The target is a bacterial glutathione peroxidase.

Target sequence: MRKLALISLFSSLFGCSSRAQNPLPPVDPPQSFYSLKAADITGQEVGMDQFKGHKVLVVNTASNCGNTPQYAKLEELHKRYAATGLMVVGFPSNDFLRQEPGSNADIAKFCEEKYSITFPMMGKVEVKGKAMHPVYAWLTQKANNGALDSKVKWNFQKYLIDEQGRLVAVFDPGTDPLSEEIISLIRPETKP

Starting binder sequence: QDEEFIPERLRRIERAMESDDDDAALEQANEFIEEMEKRGVPSSIIQAVARLLEPKLMKMFEEQ

Computed backbone of the complex, before any changes:
Amino acid sequence: MRKLALISLFSSLFGCSSRAQNPLPPVDPPQSFYSLKAADITGQEVGMDQFKGHKVLVVNTASNCGNTPQYAKLEELHKRYAATGLMVVGFPSNDFLRQEPGSNADIAKFCEEKYSITFPMMGKVEVKGKAMHPVYAWLTQKANNGALDSKVKWNFQKYLIDEQGRLVAVFDPGTDPLSEEIISLIRPETKP
Amino acid sequence: QDEEFIPERLRRIERAMESDDDDAALEQANEFIEEMEKRGVPSSIIQAVARLLEPKLMKMFEEQ
């Protein structure tokens, strides 16, 4: 009985928590993140190479989700760290309960009127399945990103890409955008 | 009527959730919502149904 308690405590001390998995070891990806393209919310094709030298927080979004209020905190995060090089980038998706049914024009209007979003919004994409957008194929497949196989679990899942285009963190849909879990990986190193 | 249709389809989705296959349960839920859209169900009702299903499906996906 006492030996079982010691084994349980030992397992807790070595911690199999999700925090121990972030940050991922930096790995140069087999496919360059900067080779990828997407249509923005106005329909203009843009390259991910516009983000060279920036930390990028990629978030799949929806207008009718329990997590939709996270837009306000994502905007605050973007404003707080833009001067130090953070780019928040939103990818709308209808994949989870069809909670993004509107057109790109409807989505753009919602983001501006409800949340005054200033970070880049892409056009609506699929983030799972055979037709997933190439950016999400990169984010979810270790064969492309070099670091991790994953799947998007719900609306407002976040992927952090470093200034060199390497996948360095994945955050669950429910993770608060202003949490220390996220901010500790975005905040510049403080030097005395 | 749409009201009888909705409770019956929710029970089907709940049975799919009992299979512990999160992708299959989401696929059934998405097909149900798409069918409601095609039938012209008001968007407020569609959103209410989706918000009922959301916490259960999110929990399944978090446990993967």
């Amino acid at each position: 009985m006492r030996k079982l308690a010691l084994i349980s405590l030992f397992s807790s001390l070595f911690g199999c928590s999700s925090r121990a998995q972030n940050p991922l070891p930096p790995v140069d990806p087999p496919q360059s993140f900067y080779s990828l393209k997407a249509a923005d919310i106005t329909g203009q094709e843009v390259g991910m190479d516009q983000f060279k030298g920036h930390k990028v927080l990629v978030v799949n979004t929806a207008s009718n989700c329990g997590n939709t209020p996270q837009y306000a905190k994502l905007e605050e995060l973007h404003k707080r760290y833009a001067a130090t090089g953070l780019m928040v980038v939103g990818f709308p998706s209808n994949d989870f309960l069809r909670q993004e049914p509107g057109s790109n024009a409807d989505i753009a209007k919602f983001c501006e009127e409800k949340y005054s979003i200033t970070f880049p919004m892409m056009g609506k994409v699929e983030v799972k399945g055979k037709a997933m957008h190439p950016v999400y194929a990169w984010l979810t497949q270790k064969a492309n990103n070099g670091a991790l196989d994953s799947k998007v679990k719900w609306n407002f899942q976040k992927y952090l890409i470093d200034e060199q285009g390497r996948l360095v963190a994945v955050f669950d849909p429910g993770t608060d955008p202003l949490s220390e879990e996220i901010i500790s990986l975005i905040r510049p190193e403080t030097k005395p | 009527q749409d009201e009888e249709f909705i409770p019956e389809r929710l029970r089907r989705i709940e049975r799919a959730m009992e299979s512990d296959d999160d992708d299959a349960a989401l696929e059934q839920a998405n097909e149900f919502i798409e069918e409601m859209e095609k039938r012209g169900v008001p968007s407020s009702i569609i959103q209410a149904v989706a918000r009922l299903l959301e916490p259960k499906l999110m929990k399944m996906f978090e446990e993967q």

The structures and effects on binding described here are computed estimates, and none has been measured.

## Variant 1

Leu53Ile, Leu57His and Met58Phe, in binder helix 3, lower the predicted affinity. The binder shifts, Ile53 meets target Leu97, and Phe58 reaches beyond target Trp154 to Lys153 and Pro173. However, polar His57 loses the leucine's packing against target Leu97 and Trp154, which may outweigh these additions.

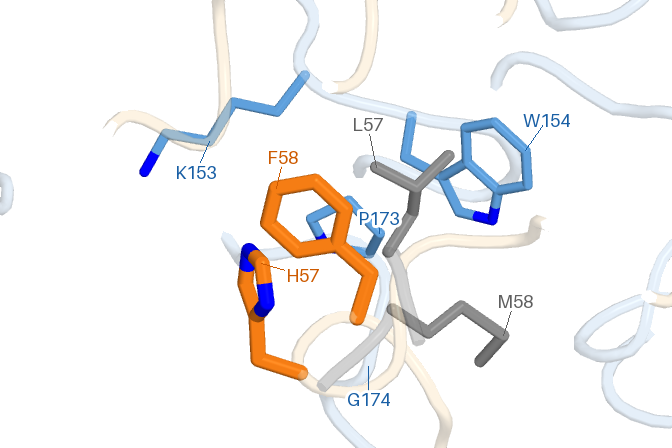
Met58Phe and Leu57His near target Lys153, Trp154, Pro173 and Gly174, with the old binder overlaid on the new pose (old side chains gray, new orange, target blue). The close-ups each come from a single predicted structure, whose polar contacts are dashed; the text counts only contacts that most of the models share.

## Variant 2

With Ala50Leu, Arg51Asn and Leu57Tyr in helix 3, the binder is expected to be much weaker. Leu50 packs against target Leu97, Tyr57 keeps the leucine's partners, and Asn51 makes no lasting contact. The pose moves, and binder Leu26 loses target Leu97 and Lys128, perhaps because of the added bulk at 50 and 57.

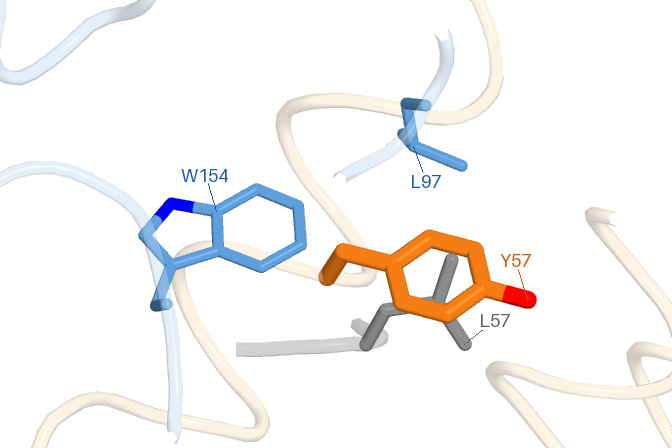
Leu57Tyr beside target Leu97 and Trp154.

## Variant 3

Asp22Asn, Ala29Leu and Glu34Lys, in helix 2, bring a large predicted loss. Asn22 is out of contact and Leu29 gains target Leu97. Lys34 withdraws from target Arg98, plausibly through repulsion between positive charges. As the binder shifts, its Glu54 also loses a hydrogen bond to target Trp154.

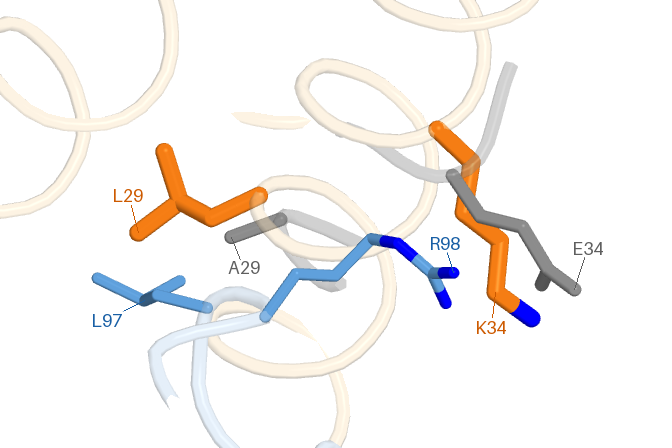
Glu34Lys and Ala29Leu near target Leu97 and Arg98, with the old binder overlaid on the new pose.

## Variant 4

Asp22Ala in helix 2 and Gln47Arg in helix 3 raise the predicted affinity. Position 22 gives up only a marginal contact with target Lys151, while the longer Arg47 packs against target Asn64, which glutamine only grazed. That reach may help, though neither substitution is tested alone. This variant becomes the working design.

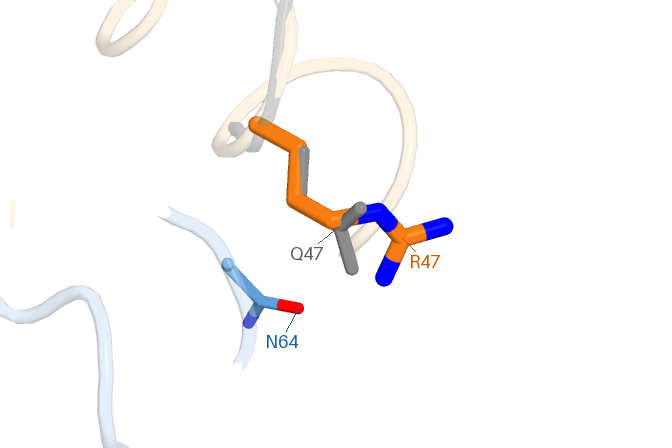
Gln47Arg beside target Asn64.

## Variant 5

Predicted affinity falls sharply with Leu26Glu and Ile33Leu in helix 2. Leu33 keeps its partners, target Leu97 and Arg98. Glu26 forms a salt bridge with target Lys128, but binder Asp23 loses its own, and position 26 no longer packs against target Leu97. Placing a charge against target Phe96 and Trp154 is probably costly.

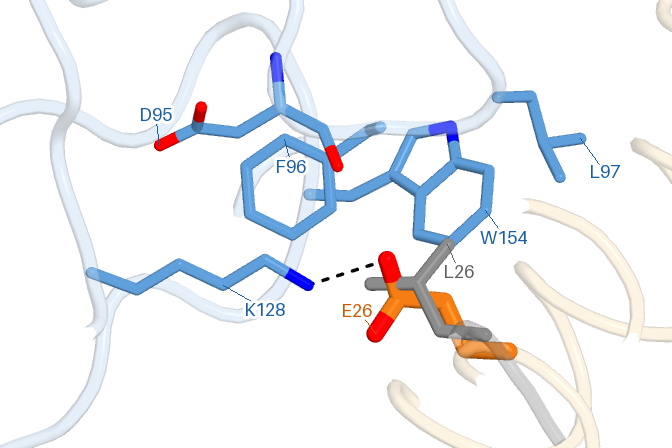
Leu26Glu among target Asp95, Phe96, Leu97, Lys128 and Trp154.

## Variant 6

Ala29Gly and Glu34Leu in helix 2, with Phe61Ala in helix 3, give a predicted gain. Gly29 remains marginal, and Leu34 lies against target Arg98, whose long aliphatic stem can suit a nonpolar partner. Ala61 gives up target Trp154 but keeps Lys153. Binder Ala50, Arg51 and Glu62 now pack against target Gln99, Cys65 and Pro173, respectively, so removing the ring may let helix 3 settle closer. All three substitutions enter the working design.

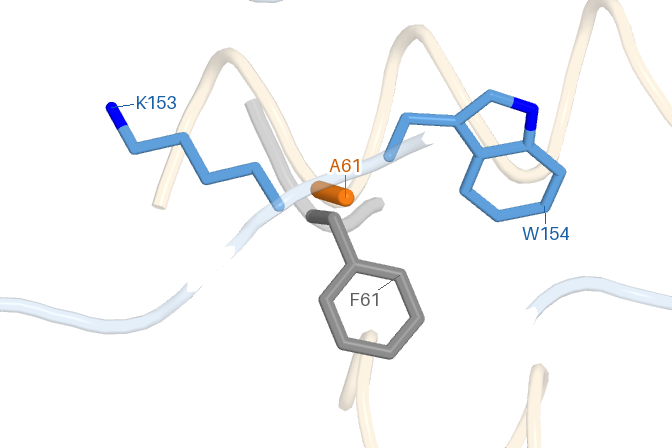
Phe61Ala beside target Lys153 and Trp154.

## Variant 7

Ile13Val in helix 1, with Ala50Gln and Met60Leu in helix 3, leaves predicted affinity about level. Positions 13 and 60 lie off the interface. Gln50 trades packing on target Gln99 for hydrogen bonds to the backbone of target Leu97 and Arg98. Lost packing by binder Arg47 and Arg51 may offset these bonds. The working design stays.

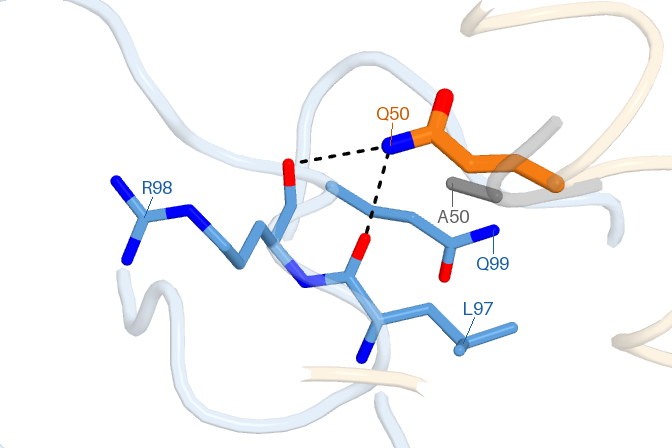
Ala50Gln near target Leu97, Arg98 and Gln99.

## Variant 8

Leu34Val and Glu37Arg in helix 2 are expected to make a weaker binder. Both loosen the hold on target Arg98: the shorter valine hardly reaches it, and Arg37 replaces a salt bridge with a like charge, a likely penalty.

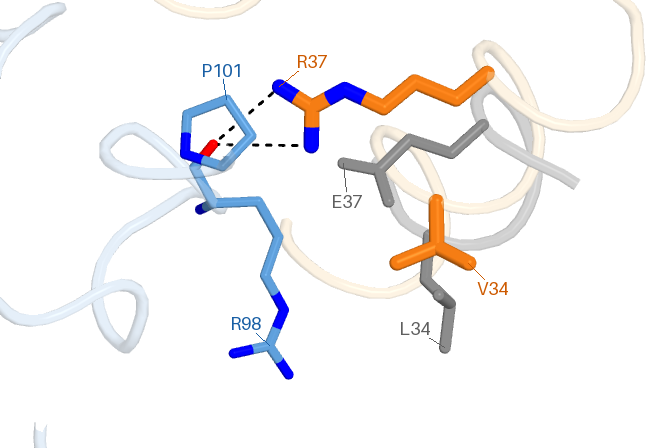
Glu37Arg and Leu34Val near target Arg98 and Pro101.

## Variant 9

Leu34Ser in helix 2, with Leu57Arg and Met58Tyr in helix 3, produces a predicted loss. Ser34 still touches target Arg98, and Tyr58 spreads across target Lys153, Trp154 and Pro173. Arg57 abandons target Leu97 and Trp154, and binder Glu54 also loses Trp154. As in variant 1, an aromatic at 58 apparently cannot compensate for lost packing at 57.

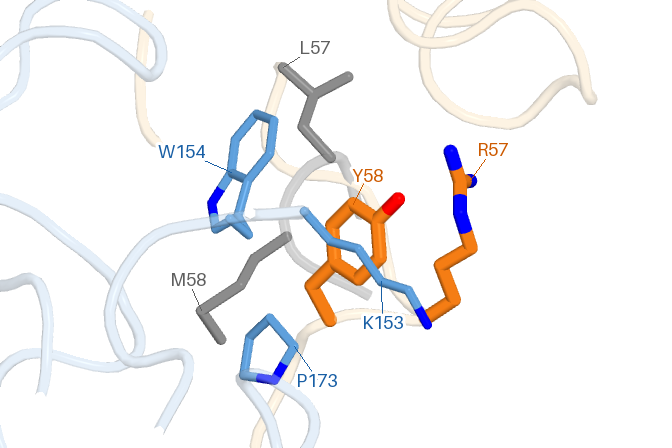
Met58Tyr and Leu57Arg near target Lys153, Trp154 and Pro173, with the old binder overlaid on the new pose.

## Variant 10

Combining Ile33Glu in helix 2 with Leu53Lys and Leu57Val in helix 3 gives much lower predicted affinity. The binder cannot be placed reliably, so its new contacts are unknown. Previously, Ile33 met target Arg98, Leu53 grazed target Leu97, and Leu57 covered target Leu97 and Trp154. Adding charges and shortening a side chain here may disrupt both the interface and the binder's core.

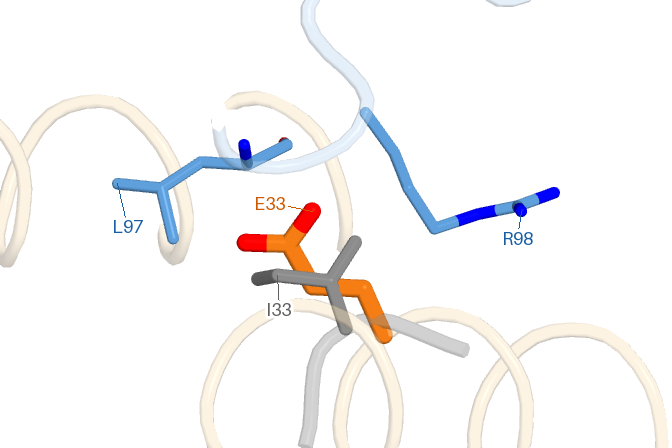
Ile33Glu near target Leu97 and Arg98.

## Variant 11

Ser19Ala in helix 1, with Arg51Asn and Met58Gln in helix 3, makes little predicted difference. Position 19 is away from the target. Asn51 exchanges packing on target Cys65 for a hydrogen bond to target Gln99. Gln58 still lies against target Trp154, suggesting that a flexible polar chain can replace methionine. None is carried forward.

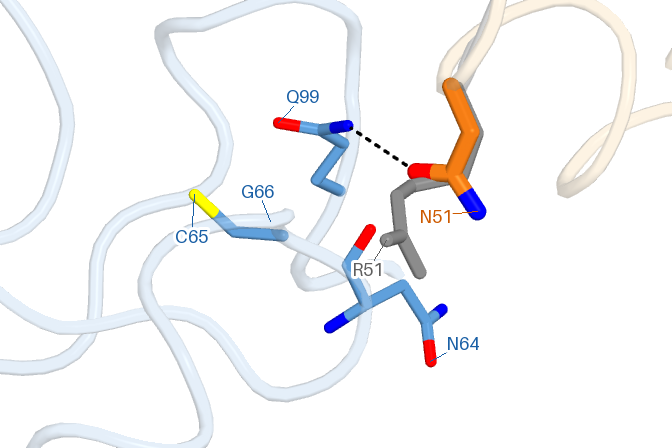
Arg51Asn near target Asn64, Cys65, Gly66 and Gln99.

## Variant 12

Asn30Trp and Ile33Arg in helix 2, with Glu54Leu in helix 3, are expected to give a far weaker binder. No dependable pose emerges, so the explanation rests on the old contacts. Asn30 hydrogen-bonded to the backbone of target Asp95 and Leu97, and Glu54 to target Trp154 and the Gly66 backbone. The replacements are unlikely to reproduce these bonds, and Arg33 may repel target Arg98.

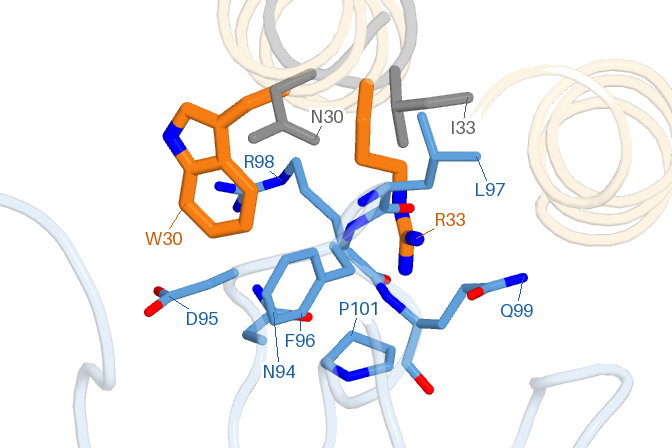
Asn30Trp and Ile33Arg near target Asp95, Leu97 and Arg98, with the variant overlaid on the earlier pose.

## Variant 13

Predicted affinity drops with Ala50Asn, Leu53Phe and Met58Leu in helix 3. Asn50 adds hydrogen bonds to target Gln99 and the Leu97 backbone, Phe53 stays peripheral, and Leu58 retains target Trp154. Yet binder Arg47 and Arg51 lose their packing, and Glu54 its bond to target Trp154. These indirect losses may outweigh the new bonds.

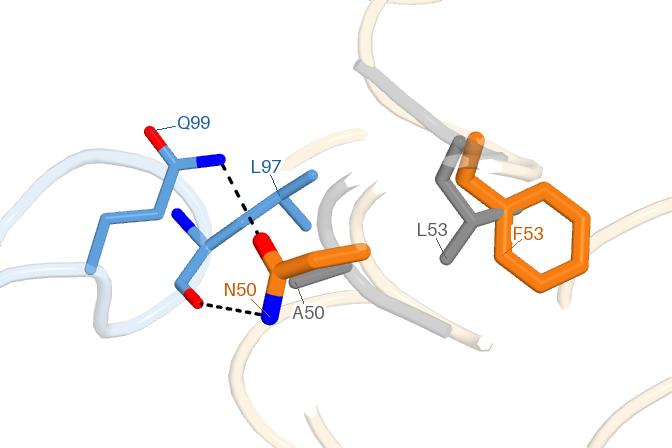
Ala50Asn and Leu53Phe near target Leu97 and Gln99.

## Variant 14

Asp20Gly in a binder loop and Glu62Ala in helix 3 leave predicted affinity essentially unchanged. Position 20 has no stable target contact. Ala62 gives up packing on target Pro173 and a hydrogen bond to the target Gly174 backbone, so these edge contacts seem dispensable. The working design is retained.

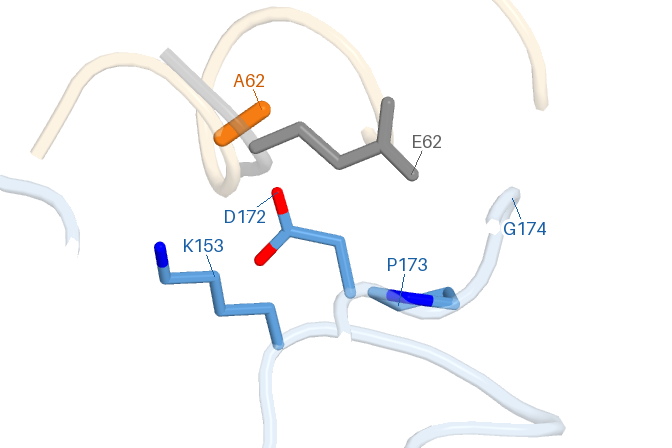
Glu62Ala near target Lys153, Asp172, Pro173 and Gly174.

## Variant 15

Arg51Asn and Glu62Ala together in helix 3 yield no clear predicted gain or loss. Asn51 leaves target Cys65, this time without bonding to target Gln99, and Ala62 again releases target Pro173 and Gly174. This tolerance suggests that the predicted loss in variant 2 arose at positions 50 or 57. Neither substitution is kept.

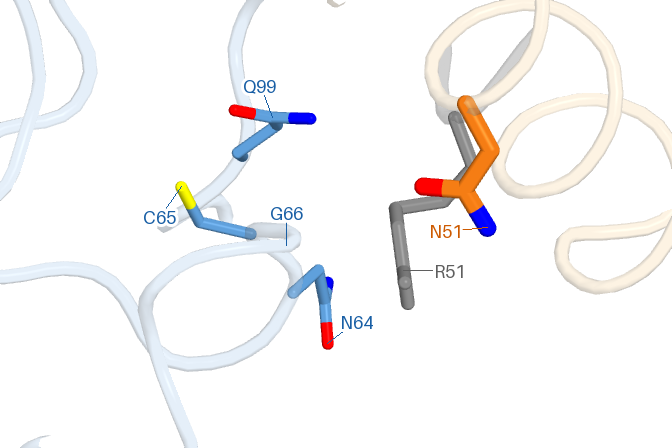
Arg51Asn beside target Asn64, Cys65, Gly66 and Gln99.

## The final design

Variant 6 is the best overall, carrying Asp22Ala, Ala29Gly, Glu34Leu, Gln47Arg and Phe61Ala. It is expected to be a much stronger binder than the starting design, and its interface is modelled with confidence.

Final binder sequence: QDEEFIPERLRRIERAMESDDADAALEQGNEFILEMEKRGVPSSIIRAVARLLEPKLMKMAEEQ

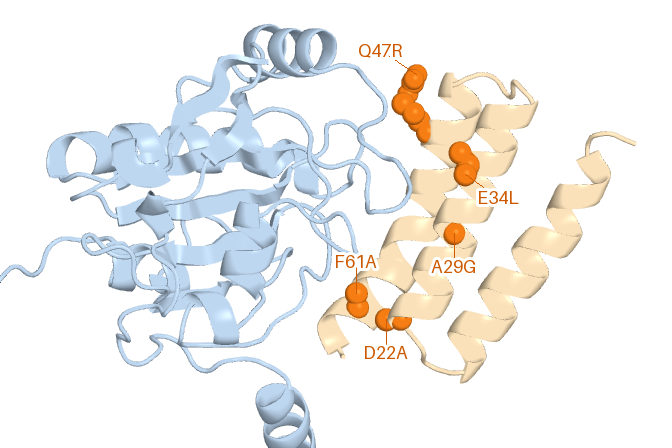
The final complex, with the target pale blue, the binder pale orange and side chains that differ from the start as orange spheres.

## What the target wants

Because the substitutions come in groups, preferences at single positions are inferences. The predictions favor nonpolar cover for target Phe96, Leu97 and Trp154, supplied by binder Leu26 and Leu57. Binder Asn30 and Glu54 add hydrogen bonds to the target backbone, with Glu54 also engaging Trp154. Target Arg98 appears best served by nonpolar Ile33 and Leu34 alongside acidic Glu37.

Toward the edges, the predictions favor a long arginine at binder position 47, a small alanine at 61, and methionine or glutamine at 58, while 51 and 62 tolerate smaller residues. They disfavor positive charges facing target Arg98, a charge at binder position 26, replacement of Leu57, and new contacts made at the expense of the central ones.